The binder covers an exposed strand of a DUF6443 domain-containing protein from an unclassified Flavobacterium, along with nearby loops. In the starting design, a 74-residue minibinder, the fourth strand pairs with this target strand and the first helix lies alongside. All structures and binding effects here are computed, and no binder has been made or tested.

Target sequence: MRKILYLLLLLPILAIAQSPDQNWIKTKTYKEPTLNALVTPTPVQAVTQVSYFDGLGRSIQQVAHAQSNTGKDIITHIEYDAFGRPAKEFLPYANQSASLNFNASANSDLLGFYNTNGYEDTINPYSQKQFEASPLNRVLKQAAPGNAWSMGSGKEIKFDYKLNEQSDLVYKFVADRQFDTANMVYNYTLVCQGYHPNSTVYKSIVRDENWTTS

Starting binder: MKKKELELPGAEVEVEYRNGRYRVFAYIYDRKSPDEPSFPKEIEVHSPNPKRFRKIIRKNSEALREALREALEE

Predicted complex (target, then binder):
Amino acid sequence: MRKILYLLLLLPILAIAQSPDQNWIKTKTYKEPTLNALVTPTPVQAVTQVSYFDGLGRSIQQVAHAQSNTGKDIITHIEYDAFGRPAKEFLPYANQSASLNFNASANSDLLGFYNTNGYEDTINPYSQKQFEASPLNRVLKQAAPGNAWSMGSGKEIKFDYKLNEQSDLVYKFVADRQFDTANMVYNYTLVCQGYHPNSTVYKSIVRDENWTTS
Amino acid sequence: MKKKELELPGAEVEVEYRNGRYRVFAYIYDRKSPDEPSFPKEIEVHSPNPKRFRKIIRKNSEALREALREALEE
């Protein structure tokens, strides 16, 4: 027999939609086992989330229903730069309602939420990435949230993308295939051909927030 | 009003057209029998624009994408 939830949920689909002029996906994830869907699950019984999307199908806001300590929605604001990259990753903040609605003022509300005594008057409640100019979109620097860790502070995590040098002594291995006539099979051996020449292998160097040149 | 129900492995899906808008509702479960308890997941997808709706569906699951494709072709 099909679940009563299936029948009940089909009926109320017609009744209520938050932010009906927005693109969204609503999910309810049950926190307890059930034979039947709950018509109106409490936040203890199920976690309800809404993801909002722009016209390109990119996520622009995520709303966690009633998850604040006062039963308000927790909102994660998402922005993209001119090249479609998420250079800033914002901390979530508590909204003033539990409506699941899209907050068109999320950026300013987020900044106001953290720029208060309770959050050390934080003016940059986001991590920030600086990307290379190339289409590869590799990250050159990453700044943590917080006034002391901001982009330009010198406290960023720094990434270098370099080709190898002869002094790196990177071994070069090739697979060599031989036919074994005794067993009528191919065998593979790994043959070292010395070191990779300069500029033939990529290497990545990561310097953490506490890196200092000595 | 146009309404279509589909049964897929691990999901029960309804696609509905109302007031110029498409909705997909899915009840996703991980059990072999409807009489066994599960930790289900309910997914509702909404868009006021069919082109944006397809983009959202394409990204979110193959089962929802297939159900939408079949409903829109009818």

Each step makes substitutions in the parent sequence, the best design so far. Residues belong to the binder unless marked as the target's.

## Step 1: E42V, R52E

Carrying E42V and R52E, the binder is predicted to hold the target more strongly than the starting design does. Strand position 42 keeps its backbone hydrogen bond to target K28 but gives up side-chain contacts with target K28 and Y30. On the helix, E52 hydrogen-bonds to target N23, which arginine only lay against. Either substitution could be responsible, and both carry forward.

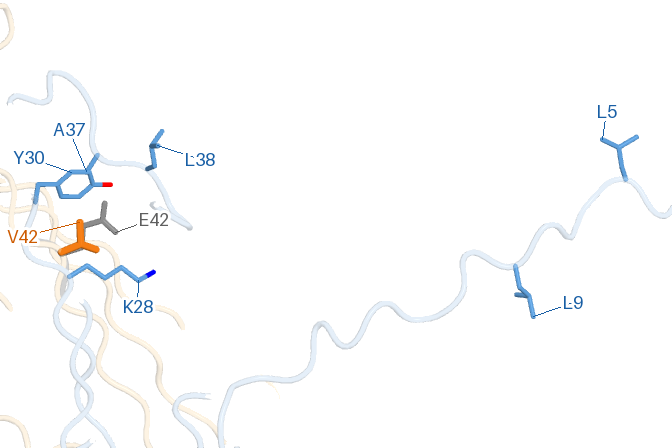
E42V near target K28 and Y30, with the old side chain gray, the new one orange and target residues blue. Here and below, any dashes link polar atoms that lie close in one sampled model; the text goes by what most predictions agree on, which may be fewer bonds.

## Step 2: E36D, E52K

With E36D and E52K, predicted binding deteriorates. Loop position 36 only grazes the target either way. K52 still rests against target N23 and G55 but loses the hydrogen bond to N23, suggesting that this amide prefers an acceptor. The parent sequence stays.

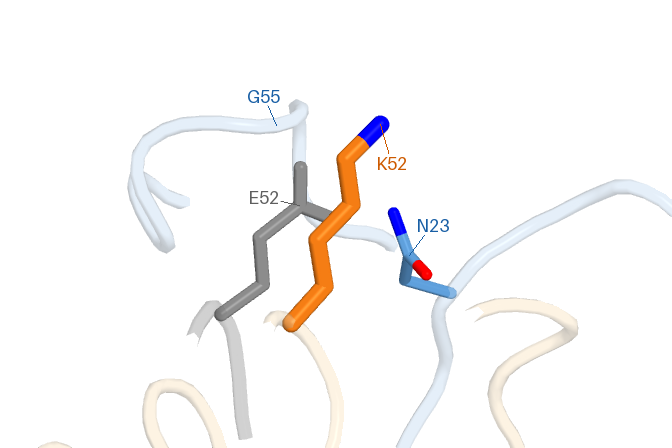
E52K beside target N23 and G55.

## Step 3: P37T, E52H, I56F, K59M

P37T, E52H, I56F and K59M together make the modelled binder far inferior to the parent sequence. H52 has no steady contact, the bulkier F56 loses target I25, and M59 cannot hydrogen-bond to the backbone of target L56 as lysine did. In the loop, T37 trades target P33 for M1. The helix losses plausibly add up, and nothing is kept.

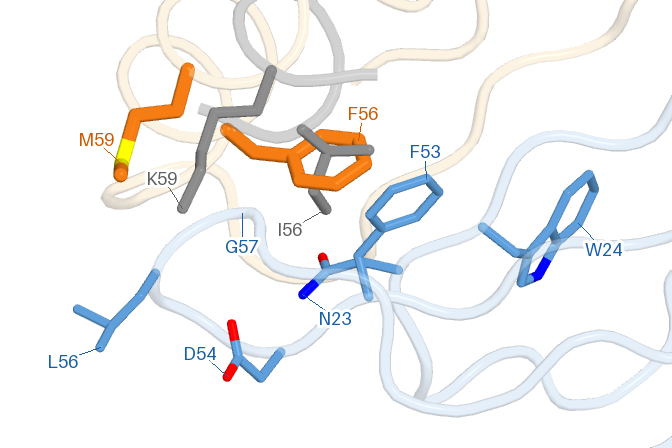
I56F and K59M near target N23, F53 and L56, with the old binder laid onto the new pose.

## Step 4: Y29W, D35F

Y29W and D35F leave computed affinity about where it was. On the third strand, W29 spreads across target T34 to A37 but loses tyrosine's hydrogen bond to the backbone of target A37, perhaps an even trade. Loop position 35 still just brushes target L35. The parent sequence stands.

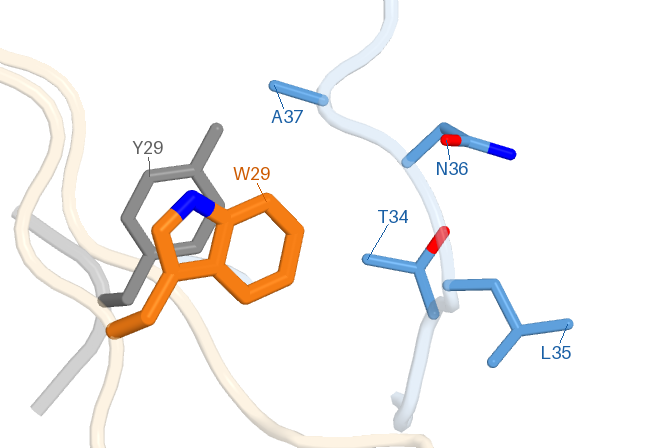
Y29W beside target T34 to A37, with the old binder laid onto the new pose.

## Step 5: R18E, A63L

Swapped into the parent sequence, R18E and A63L boost predicted binding. Neither position, on the second strand and second helix respectively, touches the target steadily before or after, so contacts do not explain the gain. Both carry forward.

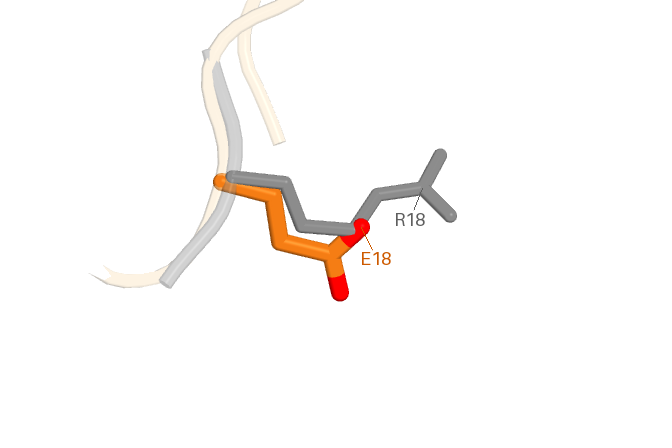
R18E, with no target residue close enough to draw.

## Step 6: R21D, R31L

Given R21D and R31L, expected binding is diminished. These third-strand arginines hydrogen-bonded to the backbone of target P20 and L35 respectively, and R21 formed a salt bridge with target D21. Neither replacement makes steady contact, and an acid at 21 may be repelled by the target's aspartate. Both are dropped.

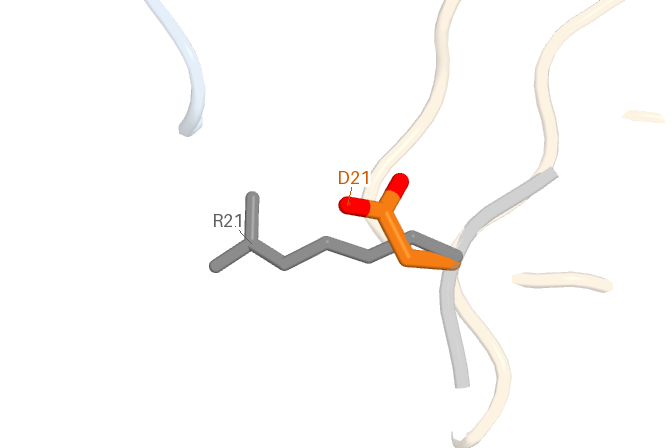
R21D, with the old binder laid onto the new pose and no target residue close enough to draw.

## Step 7: K59M, N60D

With K59M and N60D, the modelled interaction is weaker than that of the parent sequence. The helix loses hydrogen bonds from K59 and N60 to the backbone of target L56 and G57, and position 60 leaves target F53. Neither new side chain can donate to a carbonyl, a likely cause. Neither is retained.

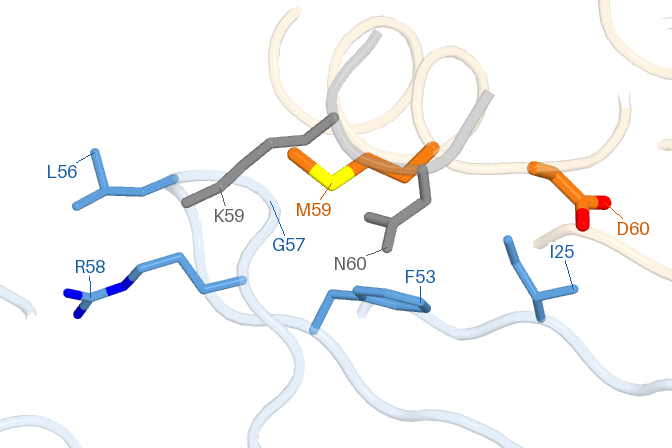
K59M and N60D near target F53, L56 and G57.

## Step 8: K41E, I56H

For K41E and I56H, predicted binding declines. Strand position 41 stays against target T27. H56, like phenylalanine earlier, loses target I25, and neighboring K59 lets go of the target loop. A branched aliphatic side chain may fit here better than a ring, although the charge reversal at 41 could also matter. The parent sequence remains.

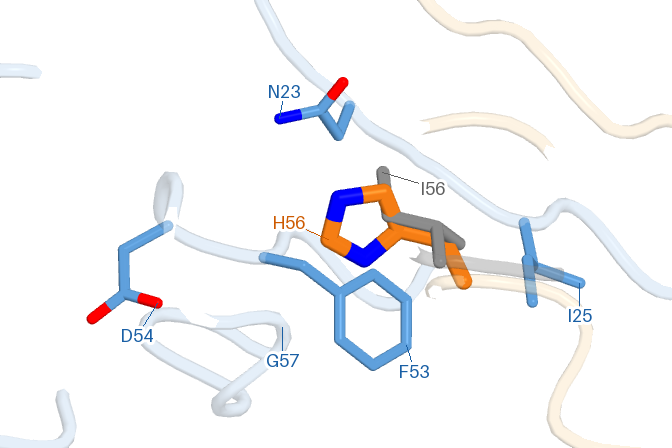
I56H among target N23, I25, F53 and G57.

## Step 9: P40Y, K41W, H46Y, K59S

P40Y, K41W, H46Y and K59S yield a binder predicted to be inferior to the parent sequence. Y40 adds a hydrogen bond to the backbone of target L35, while W41 moves from target T27 to T29. Y46 keeps its strand pairing but swaps histidine's hydrogen bonds to target Q22 and W24 for one to P20. S59 seems too short to reach the target. No single cause is isolated, and all are discarded.

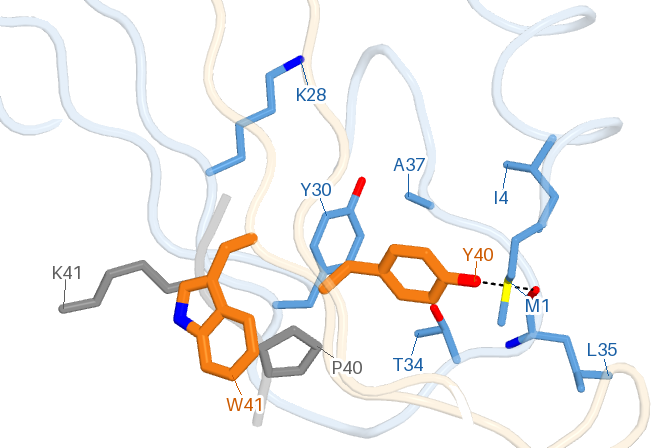
P40Y and K41W near target Y30, L35 and A37.

## Step 10: D35N, V42E, E52D, L63A

D35N, V42E, E52D and L63A keep computed affinity roughly unchanged. D52 preserves the hydrogen bond to target N23, so either acid appears to serve. E42 regains its side-chain contacts with target K28 and Y30, while R21 loses its bonds to the target. N35 stays peripheral, and A63, like leucine, makes no steady contact. The parent sequence is retained.

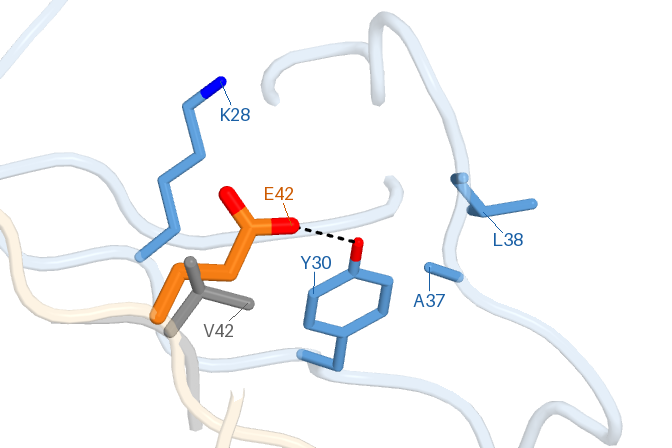
V42E beside target K28 and Y30.

## Step 11: E12D, F39Y, P40K, K59R

Introduced together, E12D, F39Y, P40K and K59R strengthen predicted binding. Phenylalanine at 39 lay against target K31 to P33, whereas Y39 pairs its backbone with target T34 and touches L35. K40 keeps only the backbone bond to target Y30. R59 preserves the bond to target L56 and also reaches target R58, despite their like charges. Position 12 remains out of steady contact. Credit cannot be divided, and all four carry forward.

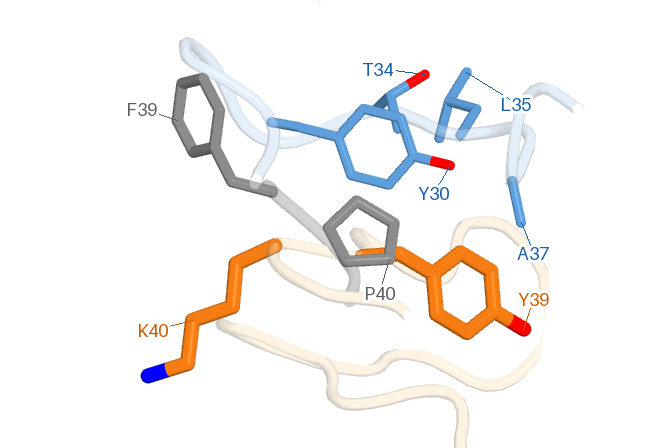
F39Y and P40K near target Y30, T34 and L35, with the old binder laid onto the new pose.

## Step 12: Y39F, K40M

Given Y39F and K40M, binding is expected to weaken. Both backbone bonds survive, but F39 shifts from target L35 to L7, and M40 adds contact with target P33. This end of the strand may favor more polar side chains, though the contacts give no clear reason. Both are set aside.

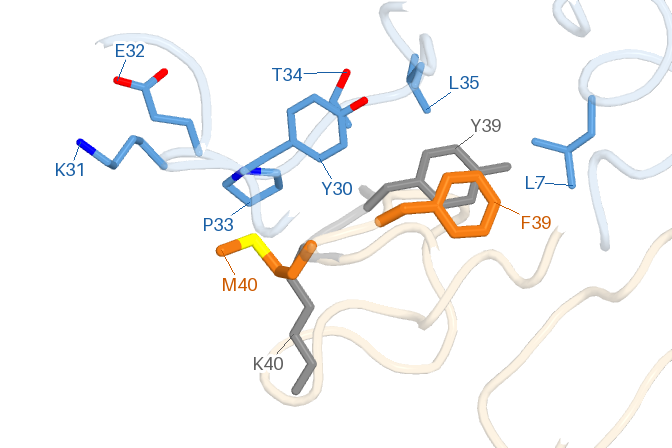
Y39F and K40M near target L7, Y30, P33 and T34.

## Step 13: K41R, N60D

Carrying K41R and N60D, the binder has a weaker predicted hold than the parent sequence. R41 rests on target T27 as lysine did. D60 again loses target F53 and G57, and R59 loses its bond to target L56. The repeated pattern casts suspicion on the aspartate. The parent sequence stays.

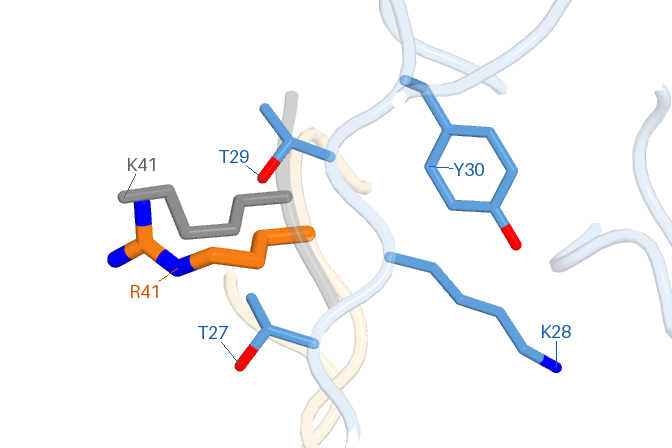
K41R beside target T27.

## Step 14: R21E, V42E, V45I, P48K

With R21E, V42E, V45I and P48K, modelled binding deteriorates. E42 forms a salt bridge with target K28 and a hydrogen bond to target Y30. I45 stays on target I25, and K48, in the loop after the strand, adds hydrogen bonds to target D21 and N23. E21, however, loses the bond to target P20. An acid near target D21 may outweigh the added contacts, and nothing is kept.

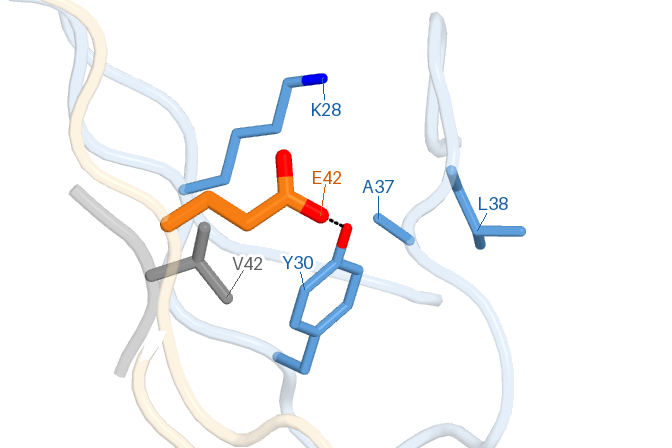
V42E near target K28, Y30 and A37.

## Step 15: K41G, E52R

K41G and E52R make the binder inferior to the parent sequence in predicted binding. Glycine gives up the contact with target T27 and may loosen the strand. R52, like lysine earlier, lies against target N23 without a hydrogen bond. Both are dropped.

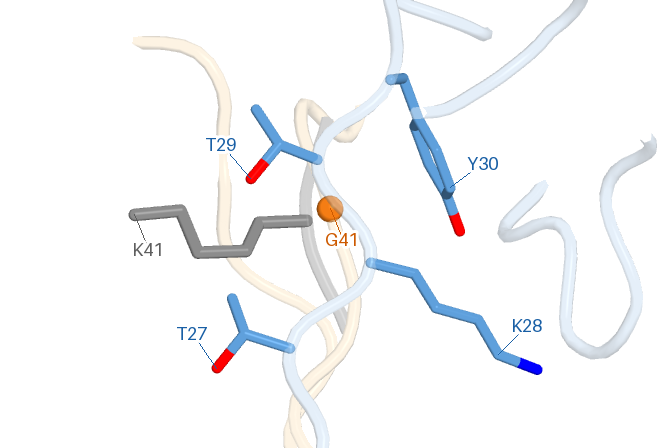
K41G opposite target T27 to Y30.

## Step 16: E18Q, R23M

E18Q and R23M leave predicted affinity about the same. Position 18 still has no steady contact. On the third strand, R23 only grazed target A17, whereas M23 settles against target W24. The pose shifts and E44 gains a salt bridge with target K28, without evident benefit. The parent sequence stands.

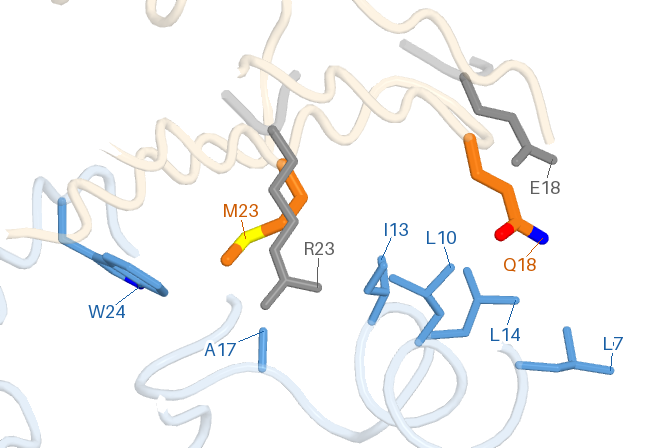
R23M and E18Q with target A17 and W24, among others.

## What the target wants

The best design comes from step 11 and carries E12D, R18E, F39Y, P40K, E42V, R52E, K59R and A63L. Its modelled interface is confident, and its predicted binding is far better than that of the starting design.

Final binder: MKKKELELPGADVEVEYENGRYRVFAYIYDRKSPDEPSYKKVIEVHSPNPKEFRKIIRRNSELLREALREALEE

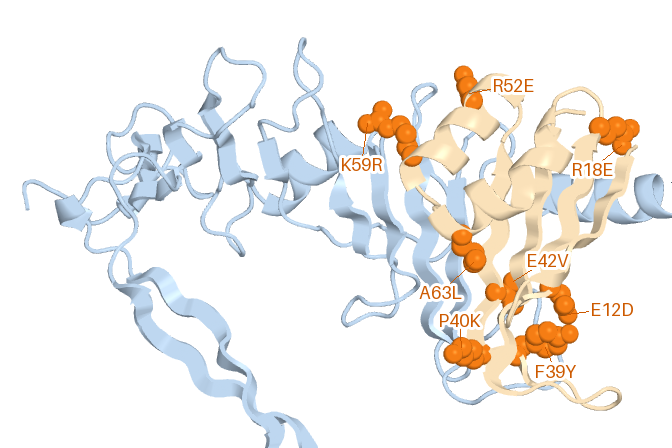
The final complex, with the target pale blue, the binder pale orange and side chains that differ from the start as orange spheres.

The predictions favor a paired strand whose backbone at 39, 40, 42, 44 and 46 bonds to target T34, Y30, K28, K26 and W24, respectively. Along it, they favor Y39 with K40, lysine at 41 against target T27, a small aliphatic residue at 45 against target I25, and histidine at 46 against target W24. Extra side-chain contacts at 42 bring no clear gain.

On the helix, they favor an acid at 52 for target N23, isoleucine at 56 for target I25 and F53, and hydrogen-bond donors for the target's L56 and G57 backbone: a long basic residue at 59 and asparagine at 60. Arginine suits position 21, near target P20 and D21.

They disfavor acids at 21 and 60, basic residues at 52, rings at 56, and methionine or serine at 59. Because substitutions always came in groups, each of these preferences is an inference.